A binder for this site on Bombus phosphopantothenoylcysteine decarboxylase (isoform X2) faces two kinds of chemistry. The edge of a β-strand offers backbone hydrogen bonds, while the surface beside it presents nonpolar side chains bordered by lysines. All structures and outcomes here come from computed predictions of the interface, not from measurements.

The target sequence is: MSSTSRKKILIGCTGSVATIKLPQLVEKLWQNNLDVRVVVTEKAKHFLKEAELPPGIQVLSDTVEWAAWQDRGDPVLHIDLVKWADLFLIAPLDANTLGKIASGICDNILTCVARAWDPLKPLIFCPAMNTKMWEHPVTAPQLTGFKIGQFFIIELISKVAVMGKVL

The starting minibinder, of 75 residues, is: EGVSAFAVTFTSENGDFVFAIFLVGYSNDEDDEDDEEEDLEKALGNFDEKDREAILSVLEEVAEEWLELFDELDQ

Computed backbone of the complex, before any changes:
């Protein structure tokens, strides 16, 4: 095929109500000539309306990875995804999965991708949670611990009061 | 070292929900203390300018849609 090479975006989505809007995110990226694949946690399945995704978008879950792993020689799906992707975008990232990734737990396809992610490739993650969870003392260390050697600038912006100050 | 990071945080109007965008990338440049705009470009340096603009524009648009969703949940 003599088509333009498309950059490959792997989207991980988790069990947040924000996942209801994931199809809009995927559609916009796809319309911008970007290849998209989606990995979901089991909780994310409850919010994701797969019928709203553009045709041909692959959605992968633990059920798919488990079914593909029949033998020790079978492909390791999360490693193939890491090799495929140019960008890992975790949107939304719920508090539960943030905690798993920050501690190195990789008990599902999304967290295994995160654990094996190439540190030389870009990673975007979009925490979305209730403010009380965000303000819990564990949150800042978990964001810092997400990647050793990462530097964070964390700024609180209200939709109305600070849109012109910090952005 | 050569790790670059950028973060933007949004709070819903009612204050009940937080959404944030963290961009983490690796850069070999020594001028990491420049403007935040340059840091974003370096973090996505494996993408050309057209693709970087598309990704960032989409994320900004989606952030507004997600904030509207959170505001609707706060009724």
């Amino acid at each position: 095929m003599s088509s333009t090479s498309r950059k490959k975006i792997l989207i991980g989505c988790t069990g947040s109500v924000a996942t209801i809007k994931l199809p809009q995110l995927v559609e916009k990226l796809w319309q911008n000539n970007l290849d998209v694949r989606v990995v979901v946690t089991e909780k994310a399945k409850h919010f994701l309306k797969e019928a709203e995704l553009p045709p041909g978008i692959q959605v992968l879950s633990d059920t798919v990875e488990w079914a593909a792993w029949q033998d020790r020689g079978d492909p390791v799906l999360h490693i193939d995804l890491v090799k495929w992707a140019d960008l890992f975008l975790i949107a939304p990232l719920d508090a539960n999965t943030l905690g798993k990734i920050a501690s190195g737990i990789c008990d599902n396809i999304l967290t295994c991708v995160a654990r094996a992610w190439d540190p030389l490739k870009p990673l975007i993650f979009c925490p979305a949670m209730n403010t009380k969870m965000w303000e819990h003392p564990v949150t800042a260390p978990q964001l810092t611990g997400f990647k050793i050697g990462q530097f964070f600038i964390i700024e609180l912006i209200s939709k109305v009061a600070v849109m012109g100050k910090v952005l | 070292e050569g790790v670059s990071a950028f973060a933007v945080t949004f709070t819903s109007e009612n204050g009940d929900f937080v959404f944030a965008i963290f961009l983490v990338g690796y850069s070999n440049d020594e001028d990491d203390e420049d403007d935040e705009e340059e840091d974003l470009e370096k973090a996505l340096g494996n993408f050309d300018e057209k693709d970087r603009e598309a990704i960032l524009s989409v994320l900004e648009e989606v952030a507004e849609e997600w904030l509207e969703l959170f505001d609707e949940l706060d009724q």

The binder's second strand pairs with the target backbone from L123 to M129. Its second helix lies along the target surface running from V17 to N32, and the preceding loop approaches target K7 and L87. Each trial makes two replacements in the parent sequence, meaning the best design so far.

Trial 1 makes I21F and F22W in the pairing strand, where I21 touches target C126 and F22 meets target F125, P127, W134 and L143. The predicted consequence is that binding holds, and the parent sequence stays. F21 keeps its partner, while W22, in a shifted pose, trades target W134 for K147 and I153. The larger rings seem to redistribute contact without net benefit.

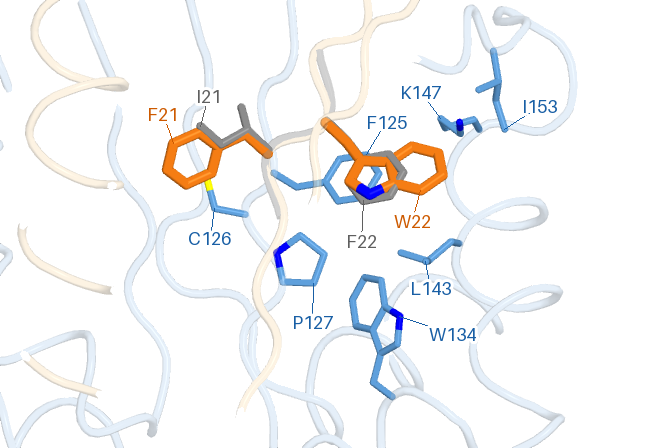
Binder I21F and F22W near target F125, C126, W134 and L143, with old side chains gray, new ones orange and target residues blue. Dashes in these pictures mark polar contacts in a single prediction; the discussion ignores those that don't recur across predictions.

Trial 2 combines V18K and F19M. Binder V18 bonds to the backbone of target M129 and rests against T131 and W134, while binder F19 touches target C126. For predicted binding, the pair is inconsequential and is not kept. K18 retains valine's partners, and M19 meets target A128. Lysine's hydrocarbon stem can probably stand in for valine.

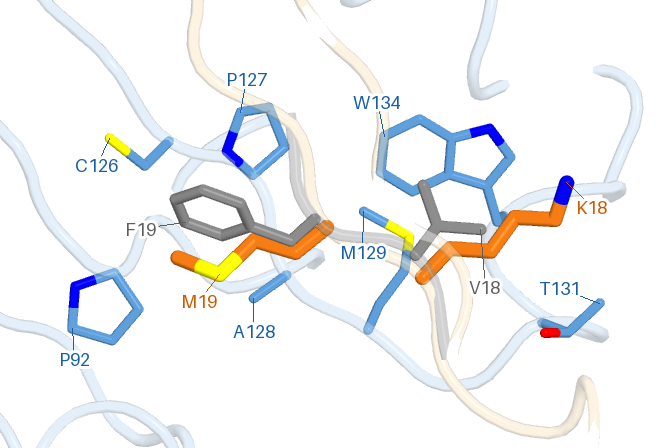
Binder V18K and F19M beside target C126, A128, M129, T131 and W134.

Trial 3 places V58Y and L67W in the second helix, where V58 contacts target K28 and L29 and L67 has no steady partner. In the model this is a neutral change, so the parent sequence stands. The pose adjusts, with Y58 meeting target L25, L29 and L89 and W67 reaching target V166. Binder L59 loses target L89, suggesting that gains and losses cancel.

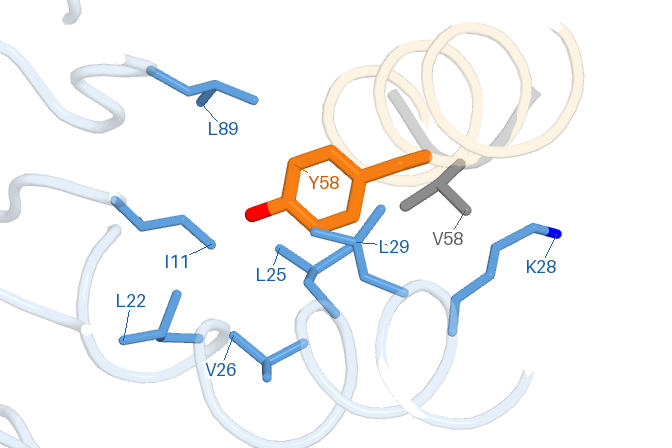
Binder V58Y among target L25, K28, L29 and L89.

Trial 4 pairs F17L with W66Q. Binder F17 lies against target N130 and bonds through its backbone to T131; binder W66 spans target A18, K21, A91 and P92. Relative to the parent sequence, predicted binding deteriorates, and both are dropped. L17 only grazes the target. Q66 hydrogen-bonds to the backbone of target A18 but no longer reaches A91 or P92. The new bond probably cannot repay the lost aromatic surface, though either replacement could be responsible.

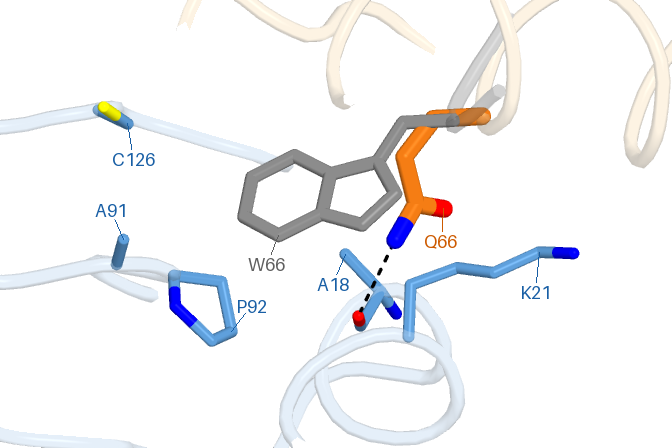
Binder W66Q facing target A18, K21, A91 and P92.

Trial 5 introduces A7I, at a first-strand position without steady contact, and F22M, at the ring lying against target F125, P127, W134 and L143. The variant's affinity is estimated to be close to that of the parent sequence, which is retained. I7 brushes target K159, and M22 keeps target F125 and L143 along with its backbone bond. An aromatic ring appears dispensable here.

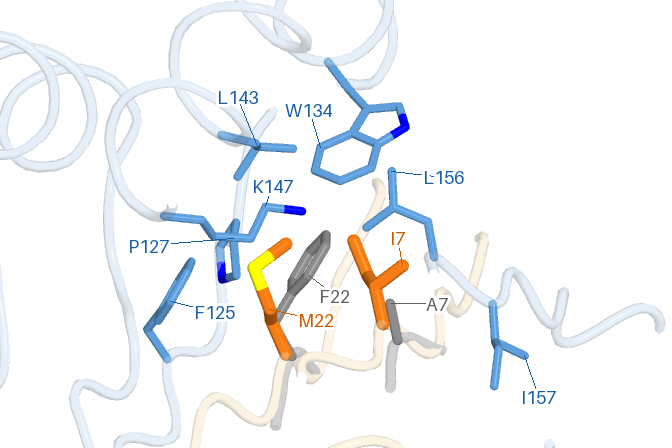
Binder F22M and A7I with target F125, P127, W134 and L143.

Trial 6 makes A43G and F47M. Binder A43, in the first helix, skims target P122, and loop residue F47 sits among target K7, D86, L87 and P122. Computed binding worsens, and the pair is discarded. The binder shifts, G43 has no steady partner, and M47 keeps only target K7 and L87. Methionine may fill this site poorly, and glycine may also loosen the helix.

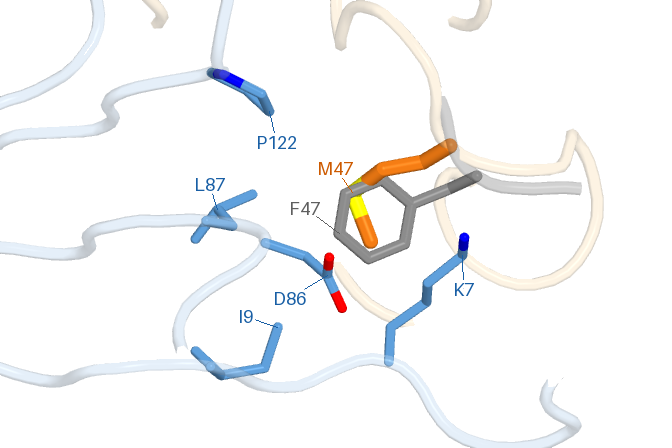
Binder F47M among target K7, I9, D86, L87 and P122.

Trial 7 combines T9V, at a first-strand contact with target W134, and F47W, in the same site by target L87 and P122. The pair is predicted to be beneficial and enters the parent sequence. V9 still meets target W134, while W47 keeps all of phenylalanine's partners and adds target I9. As the pose shifts, binder S57 gains a hydrogen bond to target K28 and binder D51 reaches target K7. The larger indole plausibly fills the site better, although valine's nonpolar surface may contribute too.

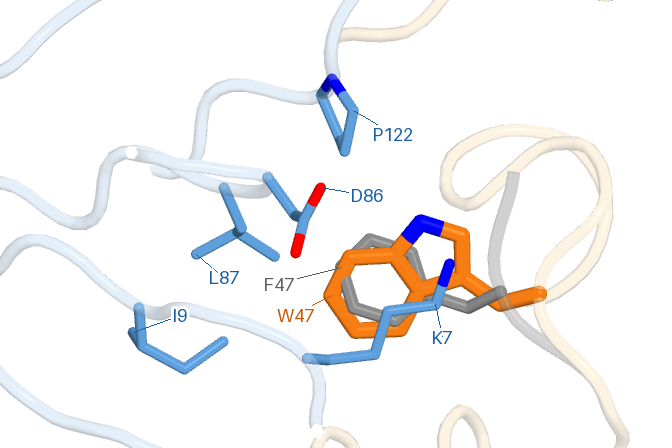
Binder F47W among target K7, I9, D86, L87 and P122.

Trial 8 puts I21R and Y26L in the pairing strand, where the old residues contact target C126 and L120 respectively. This is a large setback for modelled binding, and neither is kept. In an altered pose, R21 merely brushes target I154 and L26 has no steady partner. Position 21 tolerated phenylalanine, so charge in a nonpolar setting is a likely cost, alongside the lost reach of tyrosine.

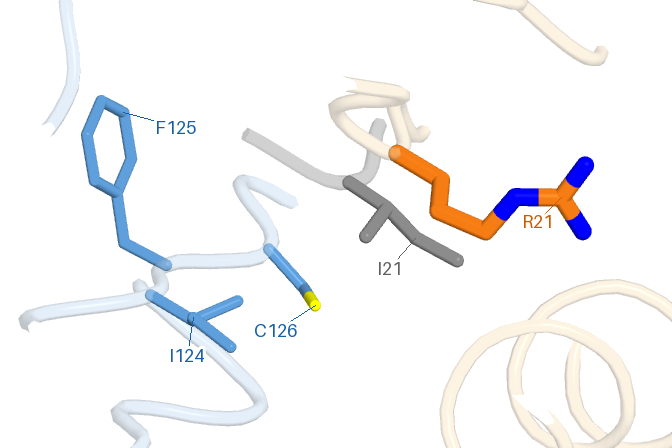
Binder I21R beside target I124, F125 and C126.

Trial 9 makes V3I and L23V, one in each strand. In the parent sequence, V3 now touches target F151 and L23 touches target I124. Predicted binding improves, and both are carried forward. V23 keeps its partner, while I3 makes only glancing contact with target I148, Q150 and F152. The contacts do not explain the gain, though valine's preference for β-strands may help.

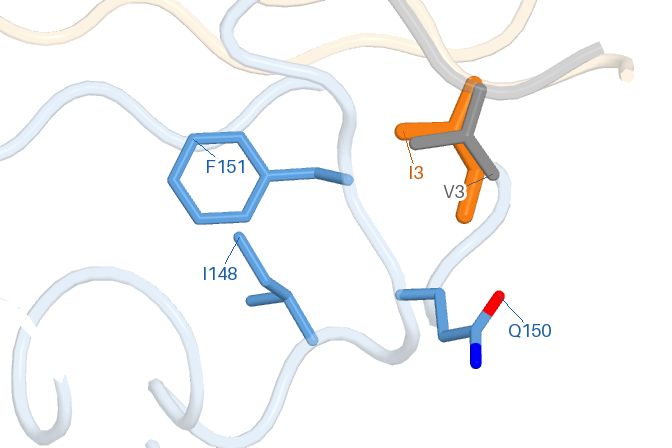
Binder V3I near target I148, Q150 and F151.

Trial 10 joins S12E, at a loop position without steady contact, to V58I, which lies against target K28 and L29. Affinity is estimated to be far lower than that of the parent sequence, so the pair is rejected. Neither position changes partners, but elsewhere contacts rearrange and binder S57 loses its bond to target K28. Size alone is an unlikely cause, since tyrosine was tolerated at 58. Isoleucine's shape or the added charge might matter, but the size of the loss remains unexplained.

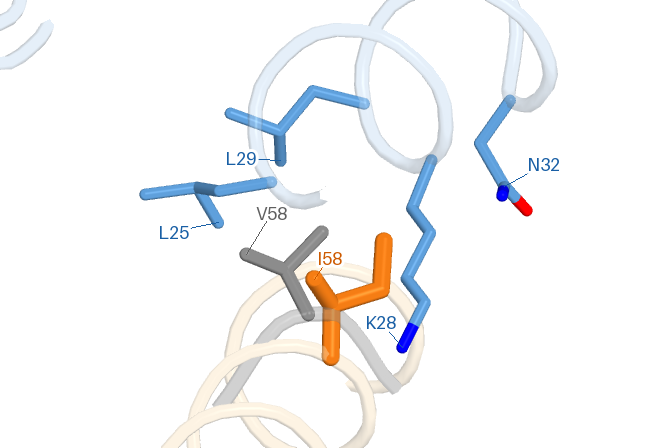
Binder V58I with target L25, K28, L29 and N32.

Trial 11 alters the amino terminus with E1G and G2K. Binder E1 grazes target Q150, and binder G2 has no steady partner. The computed result is that binding improves, and the variant becomes the parent sequence. Neither new residue holds a contact, while target L25 now meets binder V58 instead of E61. The more positive terminus may act indirectly, but no direct interaction accounts for the gain.

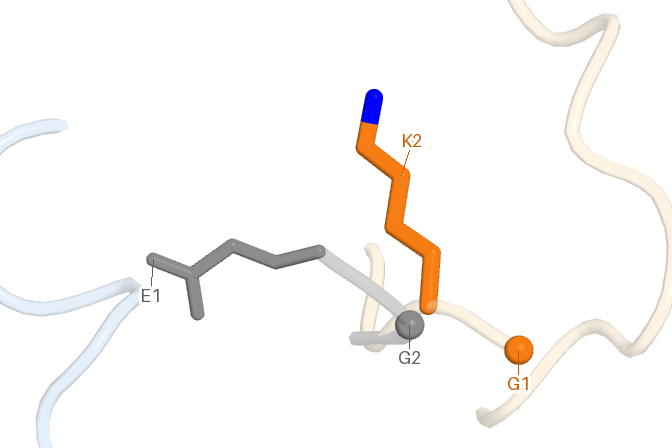
Binder E1G and G2K, with the old binder laid onto the new pose and no target residue close enough to draw.

Trial 12 makes I3M and W47K. Binder I3 lightly touches target P119, I148 and F152, while binder W47 occupies the site formed by target K7, I9, D86, L87 and P122. For predicted binding the pair is very harmful, and it is dropped. M3 meets target F151, but K47 only skims target L120, and the displaced binder loses neighboring contacts through L44 and I55. Exchanging a broad ring for a positive charge near target K7 is the likelier cause.

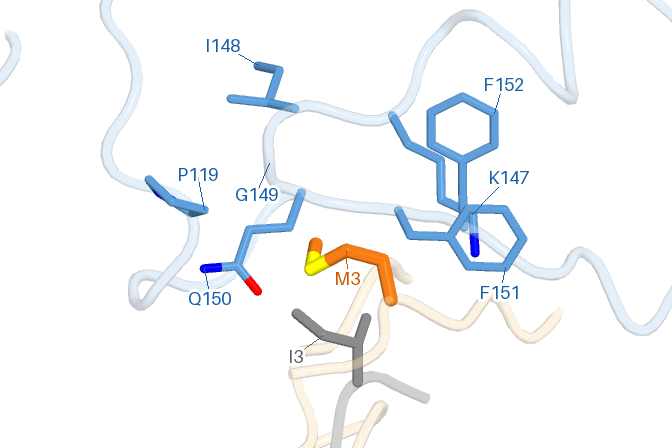
Binder I3M near target P119, I148, F151 and F152.

Trial 13 pairs A7G, at a position lacking steady contact, with F70M, whose ring in the second helix bridges target V17, A18 and A128. The change is a setback for modelled binding and is not adopted. The pose moves, G7 brushes target K159, and M70 retains only target V17. Binder E65 also loses its salt bridge to target K21. The ring may be needed to seat this end of the helix.

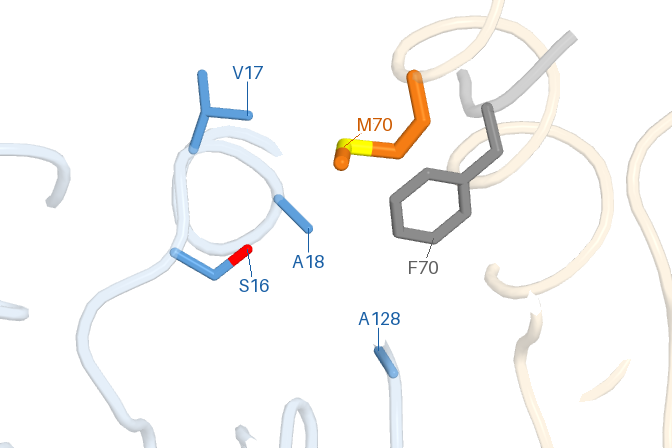
Binder F70M facing target S16, V17, A18 and A128.

Trial 14 again replaces the unengaged alanine by A7G, now with V18K at the contact with target T131 and W134. Predicted binding persists essentially unchanged, and the parent sequence stays. G7 grazes target V160 and M163, and K18 again preserves valine's contacts and backbone bond. The tolerance of glycine here points to F70M as the probable liability in the previous trial.

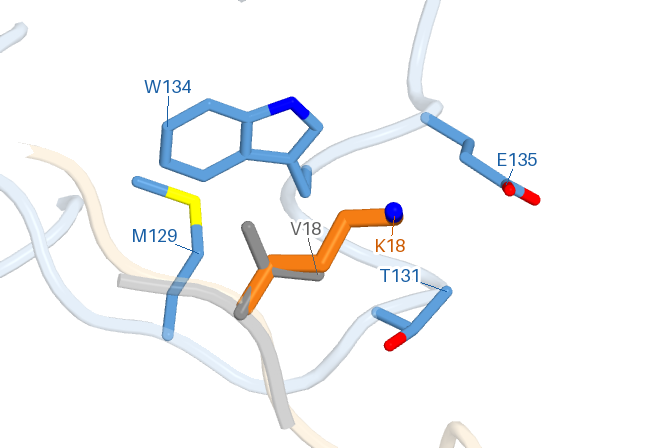
Binder V18K beside target M129, T131, W134 and E135.

Trial 15 makes D51S and F70R in the second helix, where D51 touches target K7 and F70 meets target V17, A18 and A128. Estimated affinity is far lower than that of the parent sequence, and both are rejected. S51 only brushes target K7 and L34, R70 has no steady partner, and binder W66 loses target A91, P92 and C126 as the pose changes. A charge seems ill suited to this nonpolar patch, although D51S may share the blame.

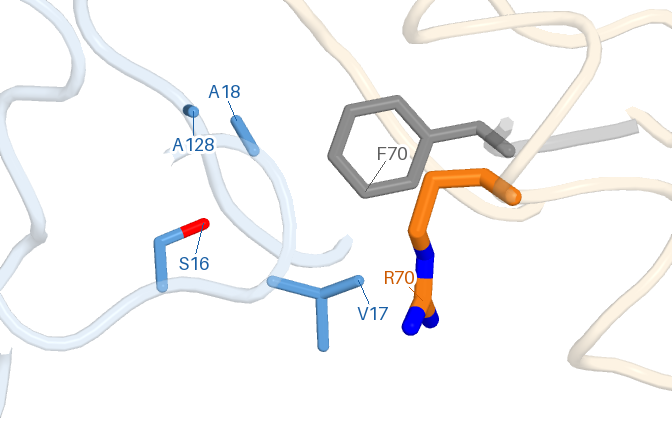
Binder F70R facing target S16, V17, A18 and A128.

The best design is therefore that of trial 11, carrying E1G, G2K, V3I, T9V, L23V and F47W. Its interface is modelled with confidence, and its predicted binding is far better than that of the start.

Its sequence is: GKISAFAVVFTSENGDFVFAIFVVGYSNDEDDEDDEEEDLEKALGNWDEKDREAILSVLEEVAEEWLELFDELDQ

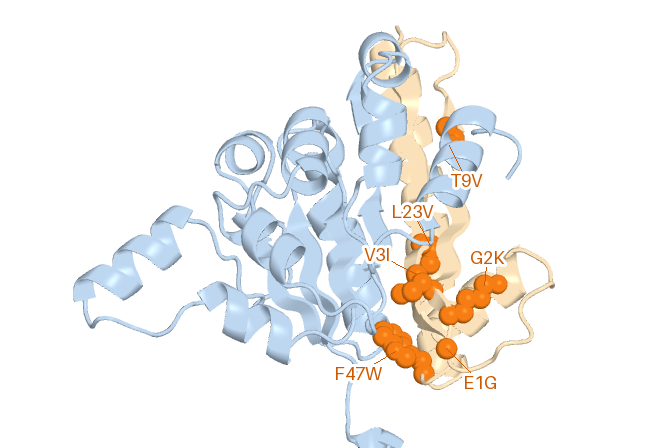
The whole final complex, with the target pale blue, the binder pale orange and side chains that differ from the start as orange spheres.

For this target, the predictions favor a paired strand supported by aromatic anchors, although paired replacements leave each residue's role an inference. Binder positions 18, 20, 22 and 24 supply backbone hydrogen bonds, and the side chains at 18 and 22 tolerate some variety. The favored design has nonpolar residues at 9, 21 and 23, facing target W134, C126 and I124, and tyrosine at 26 against target L120. Its anchors are W47 between target I9, L87 and P122, W66 over target A18, A91 and P92, and F70 against target V17 and A128. At the polar border, binder S57 and E61 engage target K28, and binder E65 pairs with target K21.

The predictions argue against positive charge at binder positions 21, 47 and 70, and against exchanging the anchor rings for flexible side chains. They also disfavor S12E combined with V58I, and show no benefit from extra bulk at 21, 22, 58 or 67.